Client: My target is a DUF3617 family protein from Sphingobium: MVTMGLRVLAAGMALTMATGPLAAGPPRLSALDTVQPGEWELRSLDREDAGQRRMCVRDPRQLLQTEHPRSQCRLFVVKDEPTAASVTYDCAQAGGGRTDVRVETPRLVQVRSQGVANGAPFSRTLEARRVGACR

My starting design is a 77-residue minibinder: GKEIVEVDAPIHKAEGGRWKVMLFNRSDNPDPDDRPFPPAMVERKTLAEARAALEELLRELRRRHPDVEFRIHRHEQ

Structure prediction before any mutation:
Amino acid sequence: MVTMGLRVLAAGMALTMATGPLAAGPPRLSALDTVQPGEWELRSLDREDAGQRRMCVRDPRQLLQTEHPRSQCRLFVVKDEPTAASVTYDCAQAGGGRTDVRVETPRLVQVRSQGVANGAPFSRTLEARRVGACR
Amino acid sequence: GKEIVEVDAPIHKAEGGRWKVMLFNRSDNPDPDDRPFPPAMVERKTLAEARAALEELLRELRRRHPDVEFRIHRHEQ
Repeated sequence: MVTMGLRVLAAGMALTMATGPLAAGPPRLSALDTVQPGEWELRSLDREDAGQRRMCVRDPRQLLQTEHPRSQCRLFVVKDEPTAASVTYDCAQAGGGRTDVRVETPRLVQVRSQGVANGAPFSRTLEARRVGACR
Repeated sequence: GKEIVEVDAPIHKAEGGRWKVMLFNRSDNPDPDDRPFPPAMVERKTLAEARAALEELLRELRRRHPDVEFRIHRHEQ
């Protein structure tokens, strides 16, 4: 009763430690590491929707989903380069999209985004510039 | 020759074991007029159904734009 049971118990305990859930955190994107949090101005370069708006960027990853600012979205990395990144993102029923960014300086990012928001397709080209501290 | 348009076509595993299929203009150019087709998203129950949905989206895309050669960049996650 003692010999074979002891070896099985040791193996069983090791296996239970290995069965923890597989968790994937938000992807780390090299280009966004230098981007400064703060108050950002988003200037639309689209002819039919020229204009600007402001947002408080607490996490630079917020620039990846500017058309889904309050959604929890799952991100998938397409390109991760020192000054450029591309992701696709899934916001479940809120839609999702693809965003391509090029970081020109820690305070200046070019954003091209496309996808579906509230059942409608969108396509945006934005110049994002940090203008100060969040209010 | 035909105009060449690059397409990004991801298929992602979604919540509940479902699969999301997307179709995007692939462009690194910030030109706001470089958007030859609207993006699309659909969701299917299985990967096989998602792949079939992608083929249907691409067939419709080509039908609507007969003067364009679409180069498809697929990836599945």

Where do they meet?

Consultant: The binder's strands and a long loop lie across a target sheet, covering hydrophobic F76 and V116, a glycine stretch from G95 to G97, and charged D90 and R98. Every structure and outcome here is computed rather than measured. Each candidate is compared with the template, the best design so far.

Client: What does the substitution H73E do?

Consultant: Binder H73, on strand 4, has no stable target contact. The ranking is essentially unchanged, and the template stays. Glutamate finds no partner either, which probably explains it.

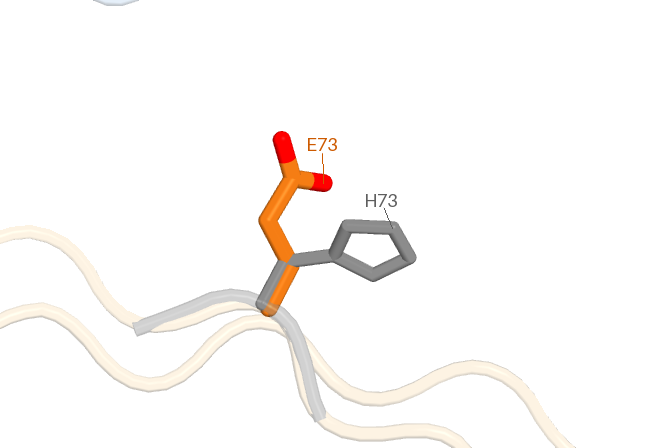
H73E, with the old side chain gray and the new orange; target residues, otherwise blue, are too distant to appear. Only one of the repeated predictions is pictured each time, with dashes for its possible hydrogen bonds; a bond that most other predictions lack is treated as absent in the text.

Client: And P30I+P32E?

Consultant: In the binder's loop, P30 grazes target R112 and T125, while P32 rests against target D46. This candidate ranks higher and becomes the template. I30 lies across target D100 to R102 and Q110 to R112, E32 only brushes R112, and binder D31 gains a salt bridge to target R102. Isoleucine's broader packing may be responsible, but neither substitution is tested alone.

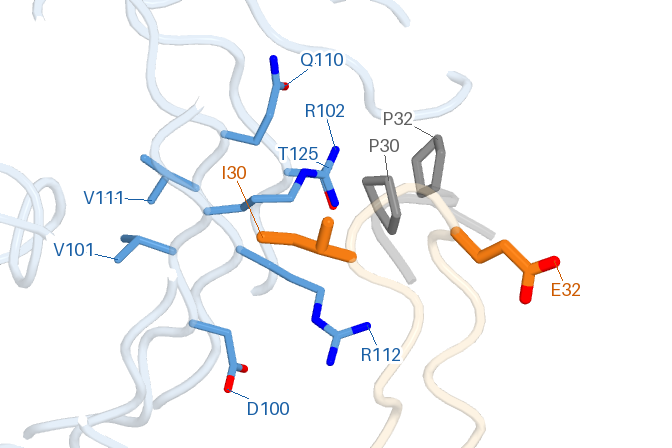
P30I+P32E beside target D100, R102 and R112.

Client: What about D8Q+R35S+P39N?

Consultant: D8, on strand 1, pairs with target R98. In the loop, R35 hydrogen-bonds to target S123 and T125, and P39 touches target Q114, G115 and P121. The candidate ranks far lower, with no reliable placement. Removing a salt bridge, a long hydrogen-bond donor and a rigid proline together may cost too much.

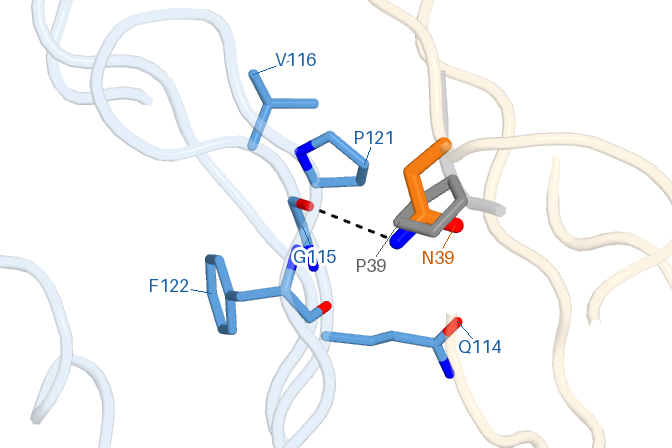
P39N near target Q114, G115 and P121.

Client: How does K20S+F24Y+R35W fare?

Consultant: On strand 2, K20 forms a salt bridge with target D90, and F24 covers target T88, G97, R98 and Q114. R35 bonds to target S123 and T125. Predicted binding is greatly impaired. The arrangement is too uncertain to read, though the missing lysine charge could contribute.

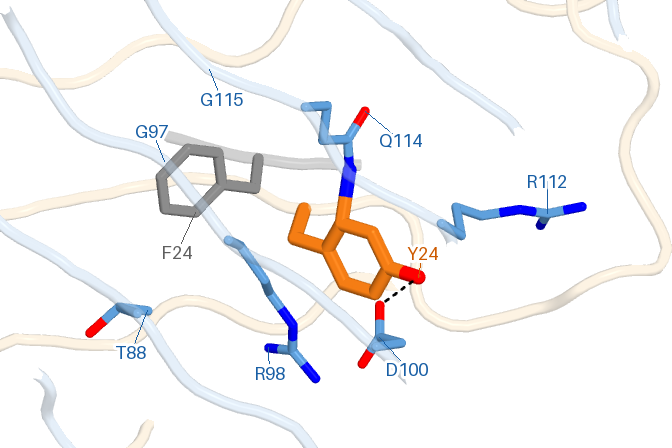
F24Y near target G97, R98 and Q114.

Client: And S27D+P39H?

Consultant: Loop residue S27 hydrogen-bonds to target R112, and P39 sits against target Q114, G115 and P121. The pair ranks far lower and yields no trustworthy complex. Histidine may fit poorly in proline's place, or aspartate may disturb the loop.

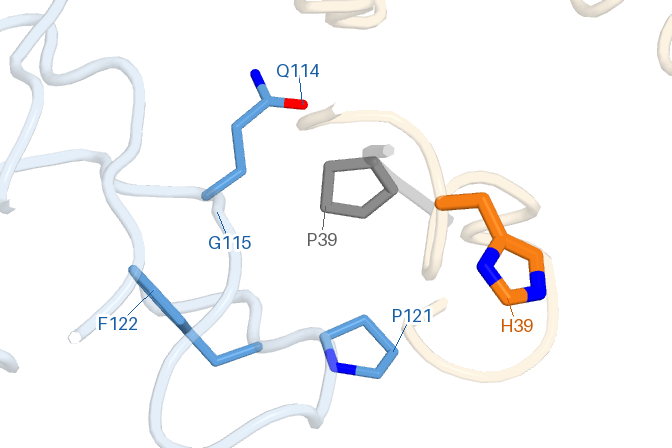
P39H laid onto the template's pose, near target Q114, G115 and P121.

Client: What about H12I alone?

Consultant: H12, on strand 1, touches target F76 and D90. The substitution is predicted to improve binding and is carried forward. Isoleucine keeps both neighbours, and binder M22 gains contact with target T88. A nonpolar side chain probably suits the phenylalanine ring better.

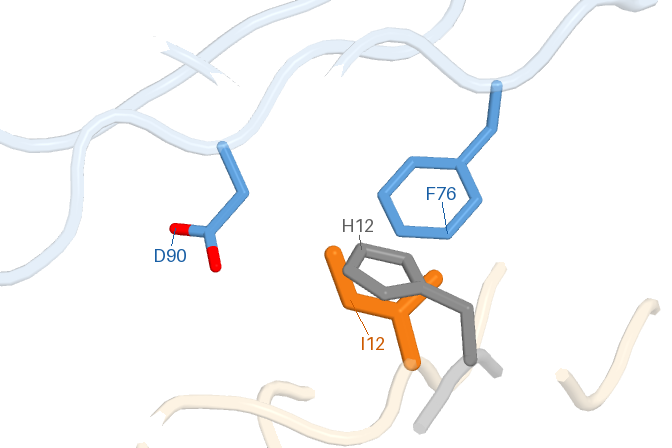
H12I beside target F76 and D90.

Client: And I12N?

Consultant: I12 lies against target F76 and D90. Asparagine ranks lower, so isoleucine stays. N12 hydrogen-bonds to target T88 but gives up both packing contacts, suggesting that hydrophobic coverage matters more here.

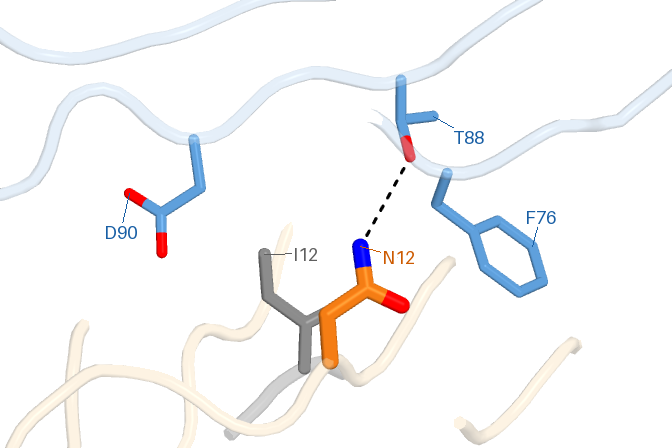
I12N with target F76, T88 and D90.

Client: What happens with M41I+H75L?

Consultant: M41, on strand 3, covers target G95, G96 and V116, while H75, on strand 4, has no lasting partner. The candidate ranks about level and is not kept. I41 still meets target G96 and V116, and L75 stays unengaged, so the packing is probably equivalent.

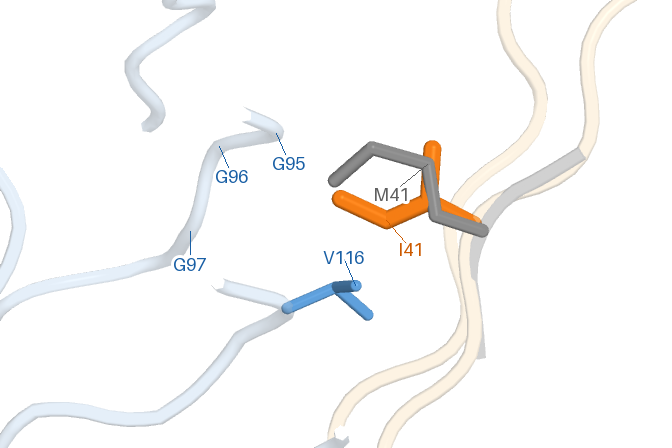
M41I beside target G95, G96 and V116.

Client: And M22R+F24Q+M41F?

Consultant: M22, on strand 2, touches target T88; F24 meets target G97, R98 and Q114; M41 covers target G95, G96 and V116. This ranks far lower, without a dependable pose. Glycines leave a flat surface that nonpolar side chains can cover, and two polar replacements plus a rigid ring may spoil that fit.

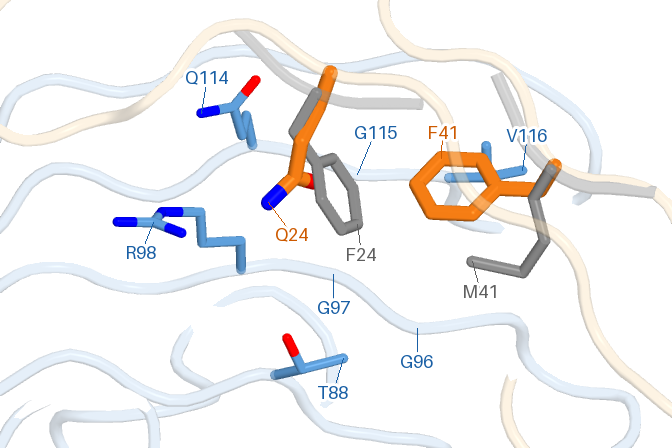
F24Q+M41F laid onto the template's pose, near target G96, G97, R98 and V116.

Client: What about P10T+F24L+H75L?

Consultant: P10, on strand 1, skims target T88, F24 lies over target G97, R98 and Q114, and H75 has no steady partner. The combination ranks higher and becomes the template. T10 hydrogen-bonds to target R98, L24 retains target R98 and Q114, and L75 reaches target V78. Binder Q77 also gains hydrogen bonds to target T88 and the V77 backbone. Threonine generally suits strands better than proline, but the credit cannot be divided.

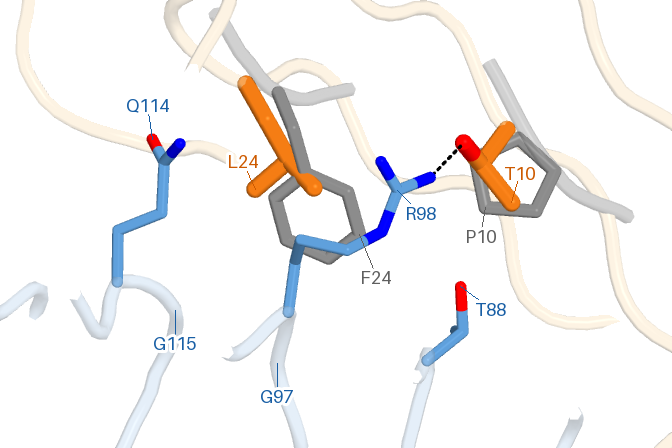
P10T+F24L with target T88, R98 and Q114.

Client: And D31T+R35P+M41I?

Consultant: D31 pairs with target R102. R35 bonds to target D46, S123 and T125 but sits near the target's positive R112. M41 covers target G95, G96 and V116. Predicted binding improves, and all three are kept. T31 grazes target T125, P35 rests on target S123, and I41 meets target G96 and V116. Less repulsion and a stiffer loop may outweigh the lost salt bridges.

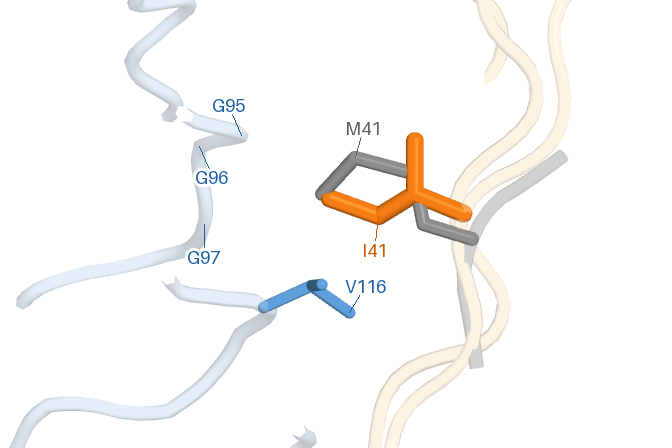
M41I near target G96 and V116.

Client: How about L75Y?

Consultant: L75 nestles against target V78. Tyrosine ranks lower. It leaves that valine and only brushes target R98, while binder Q77 loses its bond to target T88. The ring is probably a poorer fit than leucine.

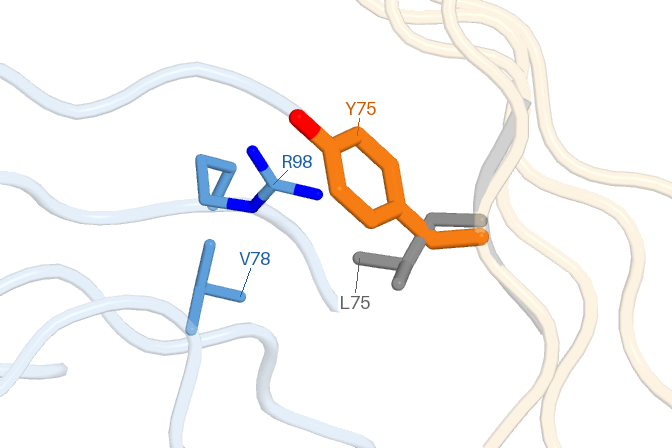
L75Y with target V78 and R98.

Client: And D8Y+K20H+N25H?

Consultant: D8 pairs with target R98, K20 with target D90 and the A92 backbone, and N25, on strand 2, hydrogen-bonds to target Q114. The candidate ranks far lower and cannot be placed with confidence. Giving up both charged partners is a plausible cause.

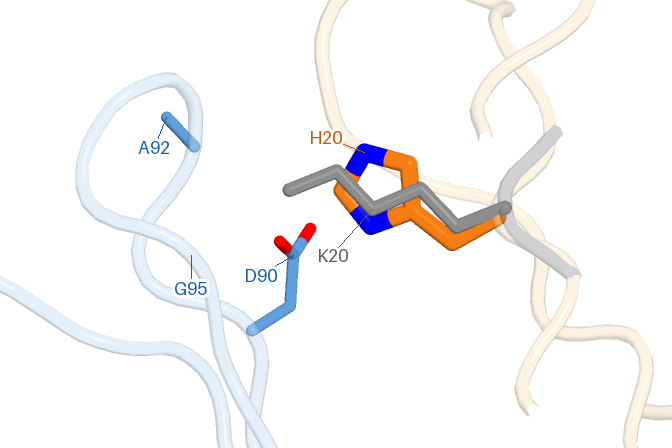
K20H laid onto the template's pose, near target D90, A92 and G95.

Client: What does I30P+E32G+I41M do?

Consultant: I30 now touches target R112 and Q114, E32 target L45, and I41 target G96 and V116. The set is predicted to impair binding. P30 and G32 merely graze target R112 and R47, respectively, while M41 adds target G95. Weaker loop packing seems the likeliest reason.

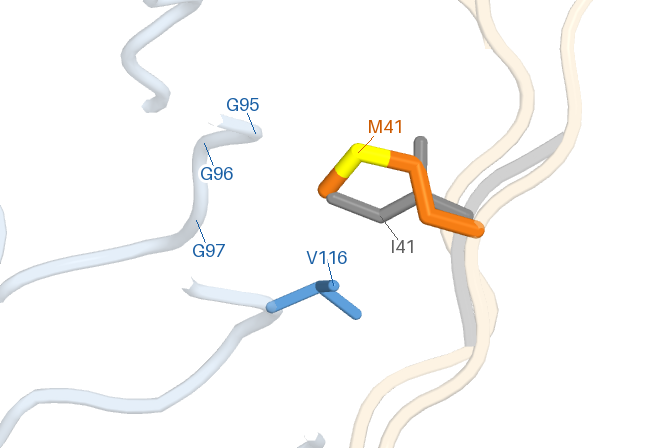
I41M beside target G95, G96 and V116.

Client: And D8N+E15R+K20R?

Consultant: D8, its fellow strand 1 residue E15, and K20 form salt bridges with target R98, R74 and D90, respectively. This candidate ranks lower. R20 keeps its bridge, but N8 hardly reaches target R98, and R15 puts positive charge beside target R74. Poorer charge matching on strand 1 is probably responsible.

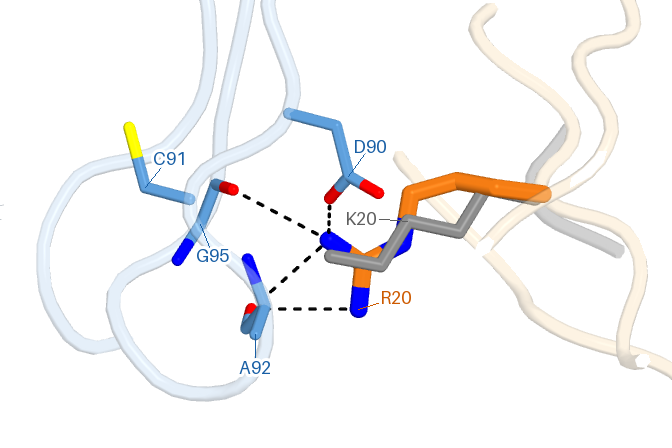
K20R with target D90, A92 and G95.

Client: What about L24T?

Consultant: L24 leans on target R98 and Q114. Threonine ranks lower. It keeps both neighbours, although binder T10 loses its hydrogen bond to target R98. The contacts explain little else; a smaller, more polar side chain may fill the space less well.

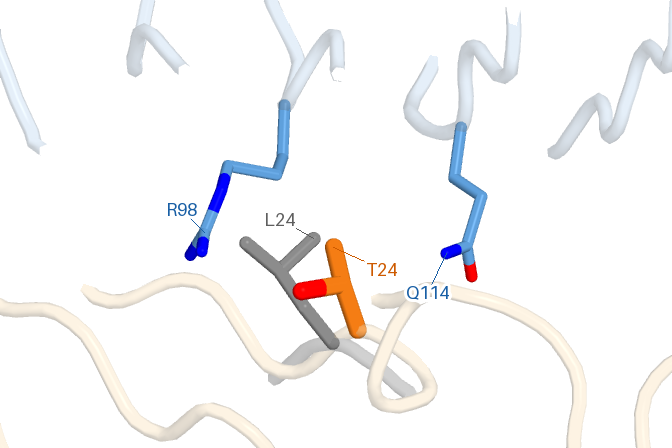
L24T beside target R98 and Q114.

Client: Which design is best overall?

Consultant: The template carrying P10T+H12I+F24L+P30I+D31T+P32E+R35P+M41I+H75L ranks far higher than the start and has a confidently predicted interface: GKEIVEVDATIIKAEGGRWKVMLLNRSDNITEDDPPFPPAIVERKTLAEARAALEELLRELRRRHPDVEFRIHRLEQ

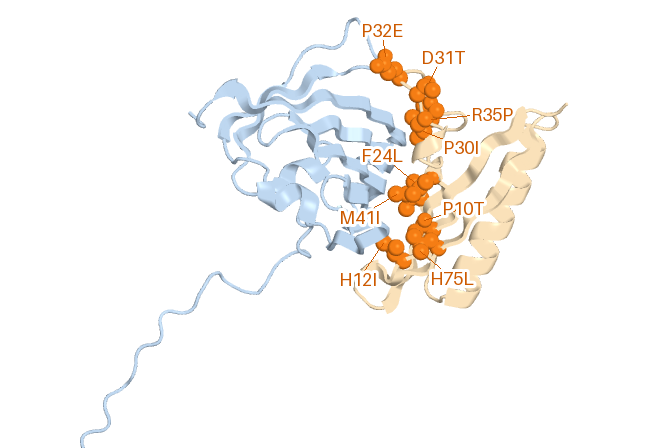
The final complex, with the target pale blue, the binder pale orange and side chains that differ from the start as orange spheres.

Client: So what does this target want from a binder?

Consultant: The predictions favor aliphatic side chains across the sheet: I12 on target F76, L24 against target R98 and Q114, and L75 on target V78. Single substitutions support each of these. Combined substitutions point to M22 over target T88 and G97, isoleucine or methionine at 41 by target V116, and a closely packed loop with I30, P35 and P39.

Around that patch they favor complementary charges, with acidic residues at 8 and 15 for target R98 and R74 and a basic one at 20 for target D90. Binder T10, N25 and Q77 supply hydrogen bonds.

They disfavor asparagine at 12, threonine at 24 and tyrosine at 75. Less certainly, they argue against replacing P39, stripping the strands' salt bridges, or placing positive charge beside the target's arginines.